Antibody Fv variants against Salmonella IacP

The target is the probable acyl carrier protein IacP from Salmonella typhimurium.

Target sequence: MNMDIEARVKKVITSCIAVDVDSINGQTHLVEDLYADSLDLIDIVFGLSEEFDISCNENDLPDMMTFADICRVVKKSLESRV

Starting Fv: VH: QVQLQESGPGLVKPSETLSLTCTVSGFSIRGASWHWVRQAPGKGLEWLGVILGDIYVSYNTPFTSRLTISVDTSKNQFSLKLSSVTAADTAVYYCARSDSFALSHWGQGTLVTVSS VL: EIVLTQSPDFQSVTPKEKVTITCRASQSIDSYLHWYQQKPDQSPKLLIKHASELMSGIPSRFSGSGSGTDFTLTINSLEAEDAATYYCQQSWNTPRTFGQGTKLEIK

Structure prediction before any mutation:
């Protein structure tokens, strides 16, 4: 587990959605638990791209609904760096 | 509990448009990812496409010119339209929801036959 | 597009035997490989996600392993109700693709 990735992903989420960072865990669902709308999801993708200096593939967007899945996509993107 | 149910005509004439609706209950359709998958009689599964709310849609390459997937949030439904159908489009059509990259919830499927 | 090749296409098996089904990807897909079971006239059912994560409610005789290009679904001590067609599916790249299926029958 990379604690740096998790902390930085939480920073991006909390900058886009009003939520207590301490309430976010691996199963936290952006839509079901945080009520993210379309703009929130887009803002998160852009925020992750800037935070990690990666090009988040929009084809992964459908699979980025939980905190754990977001971290998985970030890790995938860091390993692939294009 | 998330449940999906396909509906639409079971018979479509060649060259016409196949139109199906998936009604979702137990979850809001807006932020989740919703897929269409089909299976020709006696054949394997073929992924058609995915829609994420009003943000993102992607189609399997052979279908990009004929397939439209859309969402109606007021009815909690998403739909499929496949234009210019032929007998090769005869299949059972499934709607599904993805969860952690996998298709975790499936509708019961509806057979669509393309015949004169 | 990523091609998934399952082996075997068909297998007739005796109850209580161990069954192994393989799925080979045309390129590395890390662990983005999922297994489905489809019984006759039923919808597919997700058994295993991410190569090895057994879904809730699925019997423990099912297990999955592998990463990269080679993946295995194992059924320890086959039961009669396991007669079905099994599909692997990758979610590494768009378009998502399925293997051609492996049909298991009871002898």
């Amino acid at each position: 587990m990379n604690m740096d990735i998790e902390a930085r992903v939480k920073k991006v989420i909390t900058s886009c959605i009003a939520v207590d960072v301490d309430s976010i865990n691996g199963q936290t669902h952006l839509v079901e638990d945080l009520y993210a709308d379309s703009l929130d999801l887009i803002d998160i993708v852009f925020g992750l791209s800037e935070e990690f200096d990666i090009s988040c593939n929009e084809n992964d967007l459908p699979d980025m609904m939980t905190f754990a899945d977001i971290c998985r996509v970030v890790k995938k993107s860091l390993e692939s760096r294009v | 509990q998330v449940q999906l149910q396909e509906s639409g005509p079971g018979l479509v004439k060649p060259s016409e448009t196949l139109s199906l609706t998936c009604t979702v209950s137990g979850f809001s359709i807006r932020g989740a990812s919703w897929h269409w998958v089909r299976q020709a009689p006696g054949k394997g599964l073929e992924w058609l496409g995915v829609i994420l709310g009003d943000i993102y849609v992607s189609y399997n390459t052979p279908f990009t010119s004929r397939l439209t997937i859309s969402v109606d949030t007021s009815k909690n439904q998403f739909s499929l339209k496949l234009s210019s159908v032929t007998a090769a489009d005869t299949a059972v059509y499934y709607c599904a929801r993805s969860d952690s990259f996998a298709l975790s919830h499936w509708g019961q499927g509806t057979l669509v036959t393309v015949s004169s | 597009e990523i091609v998934l090749t399952q082996s075997p296409d068909f297998q007739s098996v005796t109850p209580k035997e161990k069954v192994t089904i393989t799925c080979r990807a045309s390129q590395s897909i890390d662990s983005y490989l999922h297994w489905y079971q489809q019984k006759p006239d039923q919808s597919p059912k997700l058994l295993i996600k991410h190569a090895s994560e057994l879904m809730s409610g699925i019997p423990s005789r099912f297990s999955g392993s592998g990463s990269g290009t080679d993946f295995t679904l194992t059924i320890n001590s086959l039961e009669a109700e396991d007669a079905a067609t099994y599909y692997c599916q990758q979610s590494w790249n768009t378009p998502r693709t399925f293997g051609q299926g492996t049909k298991l029958e009871i002898k």

The structures here are computed, and every binding outcome is a prediction from the modeled interface, not a measurement.

1. The first mutant is H:D54S (H: and L: mark the heavy and light chains, each numbered sequentially, and target residues have no prefix). This CDR-H2 aspartate hydrogen-bonds to S38. The edit is predicted to leave binding about the same, so the starting design remains the parent. Serine only grazes S38, which suggests that the hydrogen bond is worth little.

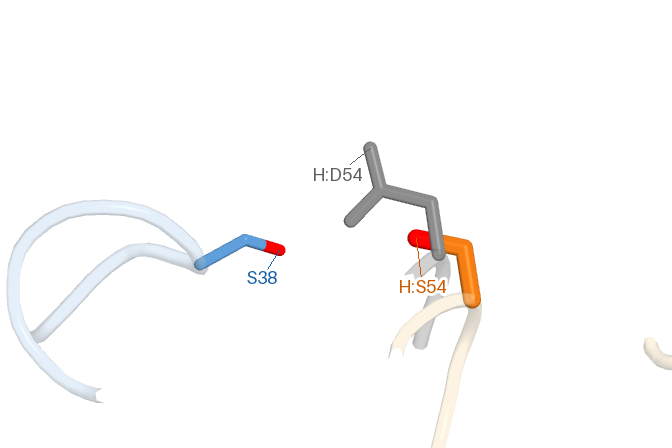
H:D54S beside target S38, with the old side chain in gray, the new one in orange and the target residue in blue. The close-ups each come from a single predicted structure, whose polar contacts are dashed; the text follows the consensus of the predictions, so the two can differ.

2. L:W92Y replaces a CDR-L3 tryptophan that lies against K76 and makes a backbone hydrogen bond to it. Predicted binding hardly moves, and the parent stays. Tyrosine preserves both contacts and adds a backbone hydrogen bond to N59, while H:D54 and H:I55 lose contact with S38. Either aromatic ring seems able to support the long lysine side chain.

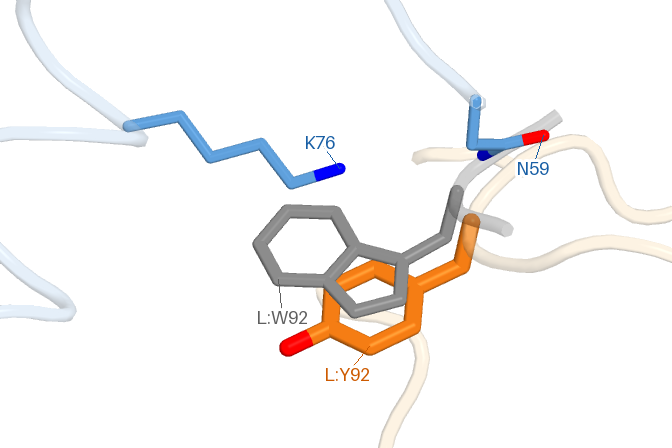
L:W92Y with target N59 and K76.

3. In CDR-H3, H:S98L changes a serine that only brushes the target loop at P62 and D63. The edit is predicted to strengthen binding greatly, and this mutant becomes the parent. Yet leucine also makes only glancing contact in this model. Elsewhere H:R30 gains a hydrogen bond to the A36 backbone, H:V50 leaves P62, and H:S100 loses its hydrogen bond to D69. These contacts do not explain so large a gain; leucine may fill space or steady CDR-H3.

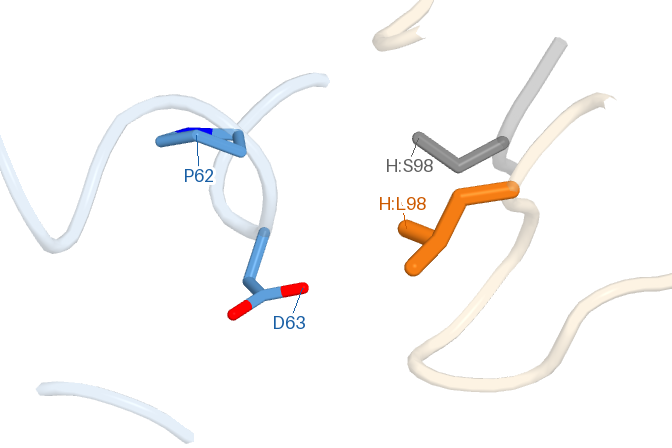
H:S98L near target P62 and D63.

4. L:S31D puts an acid in CDR-L1, where the serine has no lasting contact with the target. Binding is predicted to strengthen, and the edit is carried forward. The aspartate forms a salt bridge with R72, and H:F101 settles against D69. The likely benefit is the added charge partner for an arginine that the binder already contacts.

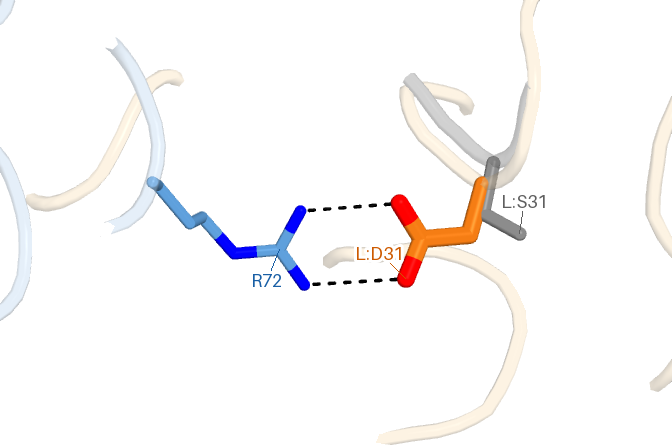
L:S31D with target R72.

5. L:N93D introduces an aspartate in CDR-L3, again replacing a residue with no stable target contact. The prediction is essentially unchanged, so the edit is left behind. The new side chain just reaches K76 and forms no salt bridge. Being near a basic residue is apparently not enough without the geometry to pair with it.

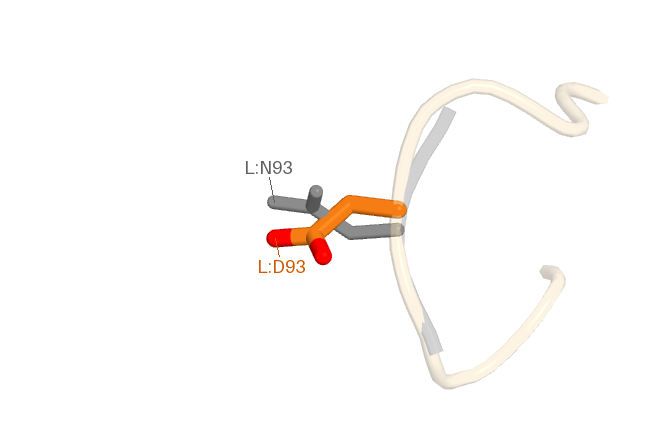
L:N93D, with no target residue close enough to be drawn.

6. L:H50Y alters a CDR-L2 histidine that both rests against R72 and hydrogen-bonds to it. This is predicted to weaken binding sharply, and the histidine stays. Tyrosine retains the packing but not the hydrogen bond. The salt bridge from L:E53 to R72 also goes, as does the contact of H:F101 with D69. The longer ring probably fits poorly among the side chains gathered around R72.

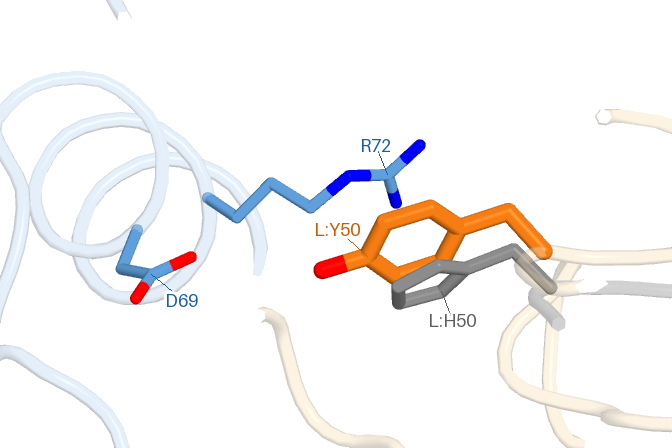
L:H50Y with target D69 and R72.

7. H:S33L edits a CDR-H1 serine that sits against P62 and hydrogen-bonds to its backbone. The model predicts much weaker binding, and the parent is retained. The mutant cannot be placed reliably on the target, so its contacts cannot be read. Judging from the parent, leucine removes a well-placed hydroxyl and adds bulk where there is probably little room.

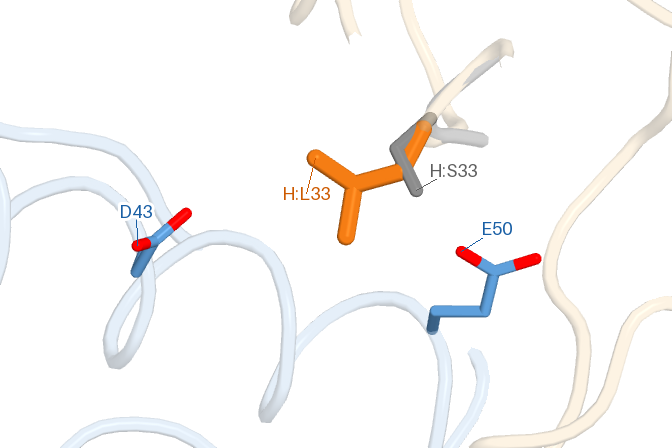
H:S33L, with the parent laid onto the mutant's pose and target D43 and E50 drawn.

8. L:W92D returns to the tryptophan that packs against K76 and holds it through a backbone hydrogen bond. Predicted binding weakens greatly, so the edit is dropped. Aspartate makes a salt bridge with K76 but gives up both original contacts, and L:E53 parts from R72. Since tyrosine is tolerated here, the position seems to need a broad aromatic surface more than a complementary charge.

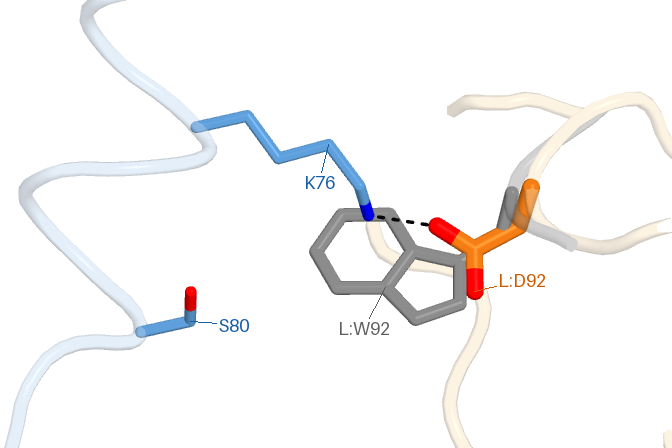
L:W92D with target K76 and S80.

9. H:G31Y places a ring on a CDR-H1 glycine whose backbone hydrogen-bonds to target H29. The edit is predicted to weaken binding severely and is not kept. No trustworthy arrangement of the complex emerges, so any explanation is tentative. With the backbone this close to the target, a side chain as large as tyrosine may simply not fit.

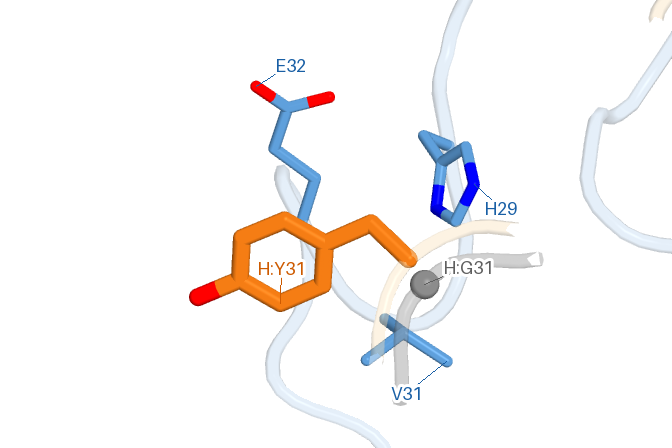
H:G31Y with target H29, V31 and E32.

10. L:D30H removes a CDR-L1 aspartate that lies close to another negative charge, E79. Binding is predicted to weaken, and the parent keeps its aspartate. Histidine packs against E79 and hydrogen-bonds to it, which looks favorable, so the local contacts do not account for the result. Farther off, H:L98 gains contact with D63 while H:F101 loses D69, hinting at a shift in how the Fv sits.

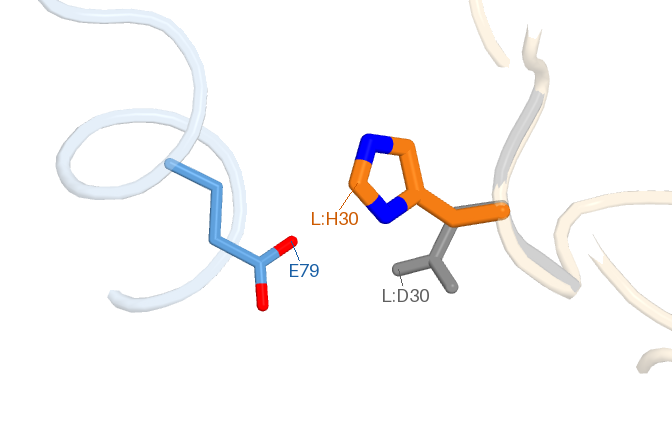
L:D30H beside target E79.

11. H:R30I replaces a CDR-H1 arginine that, in the current parent, skims V31, A36, D37 and S38. The result is weaker predicted binding, and the arginine remains. Isoleucine packs against V31 alone. One hydrophobic contact may be a poor trade for a long, flexible cation that can reach the A36 backbone and lie near acidic D37.

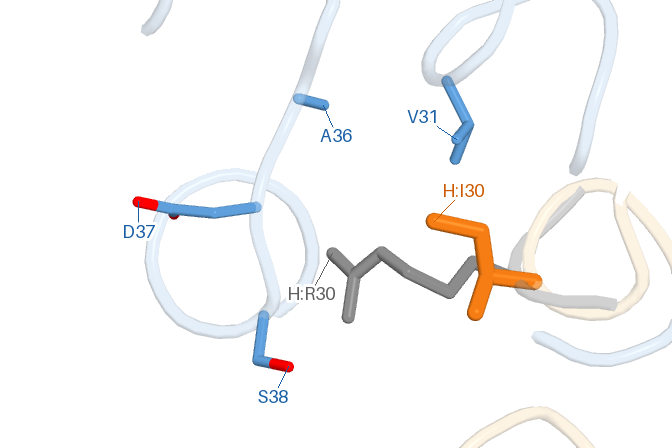
H:R30I with target V31, A36, D37 and S38.

12. H:S100D changes a CDR-H3 serine in light contact with D69. It is predicted to weaken binding substantially and is set aside. The aspartate forms a salt bridge with R72 but also lands close to D69, and H:L52 loses its packing against P62. Repulsion between the two carboxylates probably outweighs the new pairing, whereas L:D31 reaches the same arginine without that penalty.

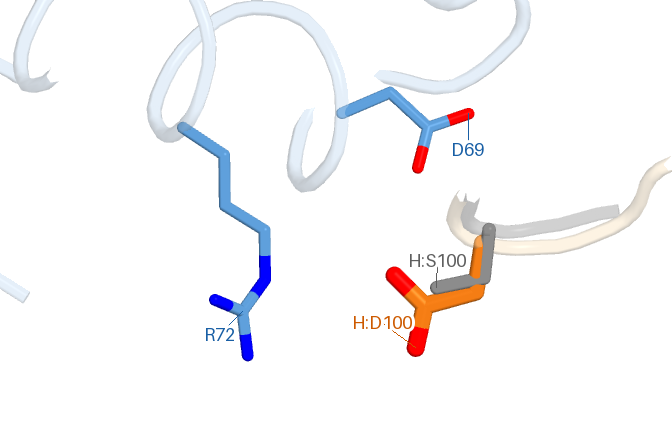
H:S100D with target D69 and R72.

13. H:L52F enlarges a CDR-H2 leucine that covers L61, P62 and M65. Predicted binding stays about level, and the parent is unchanged. Phenylalanine holds all three contacts and extends to L41, while H:I55 picks up E58 and L61 and H:D54 loses its hydrogen bond to S38. This hydrophobic patch appears to accept a larger residue without rewarding it.

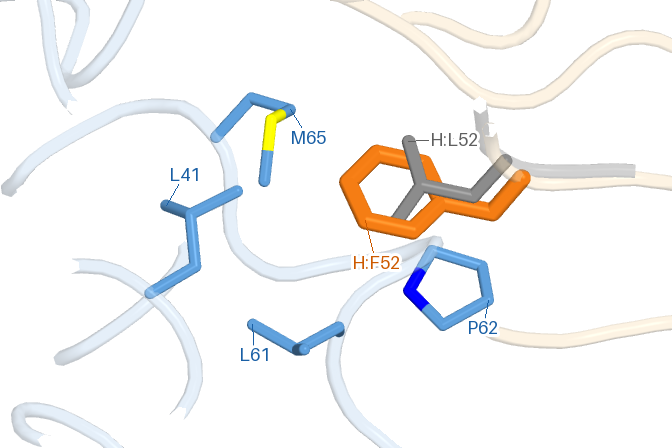
H:L52F with target L41, L61, P62 and M65.

14. H:S58G removes the side chain of a CDR-H2 serine that has no consistent contact with the target. The edit is predicted to strengthen binding slightly and joins the parent. Glycine makes no contact either, and the only interface change is the loss of the salt bridge from L:E53 to R72. That does not explain the gain, which might come from extra backbone freedom.

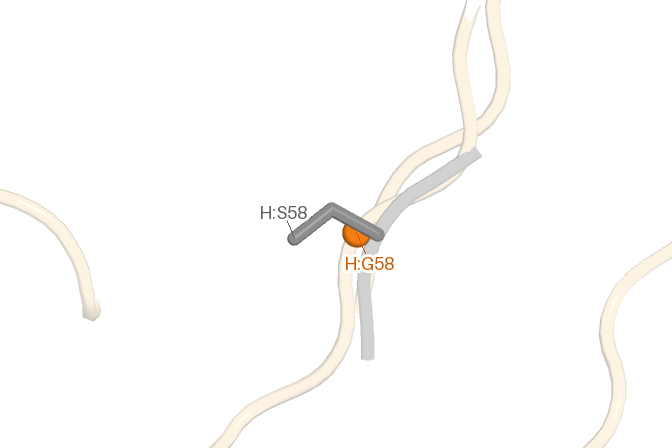
H:S58G, with no target residue near enough to be shown.

15. H:Y56L swaps out a CDR-H2 tyrosine that lies across E58, N59 and P62. A large weakening of binding is predicted, so tyrosine stays. Leucine still touches N59 and P62 but no longer reaches E58, and new contacts from H:V50, H:I55 and H:S100 do not compensate. The long, flat ring probably covers this stretch in a way that a branched side chain cannot.

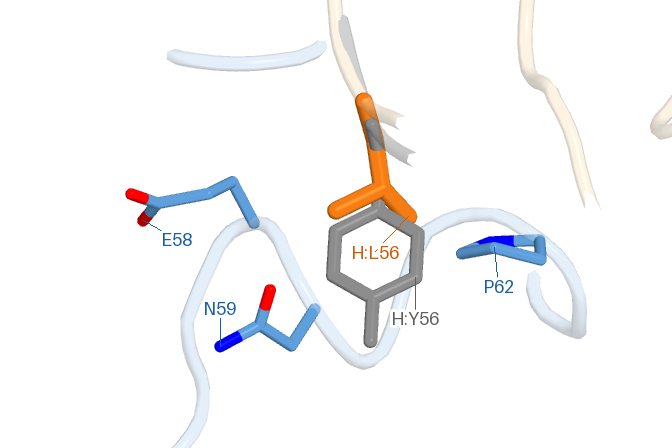
H:Y56L with target E58, N59 and P62.

16. H:G31A revisits the glycine whose backbone hydrogen-bonds to target H29. Binding is predicted to strengthen a little, and the edit is kept. Alanine preserves the hydrogen bond and packs against V31 and E32. Taken with the tyrosine mutant, this suggests a shallow space that suits a methyl group but cannot take a ring.

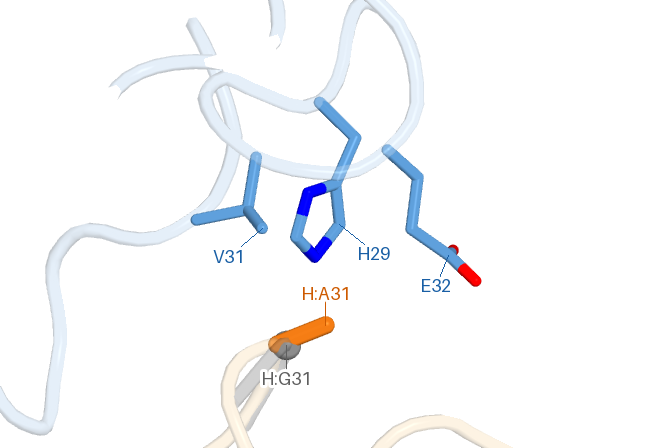
H:G31A with target H29, V31 and E32.

The best design of the series carries H:G31A, H:S58G, H:S98L and L:S31D. It is predicted to bind far more strongly than the start, and its interface is modeled with confidence.

Final Fv: VH: QVQLQESGPGLVKPSETLSLTCTVSGFSIRAASWHWVRQAPGKGLEWLGVILGDIYVGYNTPFTSRLTISVDTSKNQFSLKLSSVTAADTAVYYCARLDSFALSHWGQGTLVTVSS VL: EIVLTQSPDFQSVTPKEKVTITCRASQSIDDYLHWYQQKPDQSPKLLIKHASELMSGIPSRFSGSGSGTDFTLTINSLEAEDAATYYCQQSWNTPRTFGQGTKLEIK

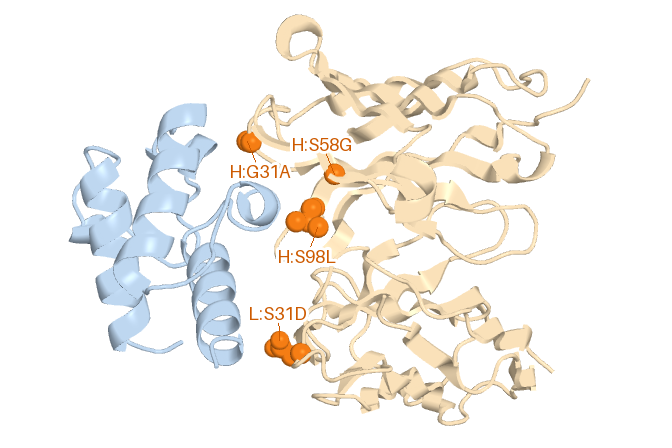
The whole final complex, with the target in pale blue, the binder in pale orange and the side chains that differ from the start as orange spheres.

Against IacP, the predictions favor a binder that fits closely around the loop containing P62, D63 and M65. That means a small hydrogen-bonding residue at H:33, tyrosine at H:56 and a hydrophobic residue, leucine or phenylalanine, at H:52. Leucine at H:98 gives the largest predicted gain and rests against D63 in the final model. H:F101, spanning D63, D69, R72 and V73, and L:R96, paired with D63, also sit at the interface, though neither is varied here.

On the helix bearing R72 and K76, the models prefer aspartate at L:31 and histidine at L:50 for the arginine, and an aromatic ring at L:92 for the lysine. Near V31 and E32 they favor arginine at H:30 and, by a small margin, alanine at H:31. They also prefer aspartate to histidine at L:30 and, slightly, glycine to serine at H:58, for reasons the contacts leave open. The predictions argue against bulky side chains at H:31 and H:33, tyrosine at L:50, an acid beside D69, and giving up the rings at H:56 or L:92. A new salt bridge appears to help only when it neither displaces good packing nor brings like charges together.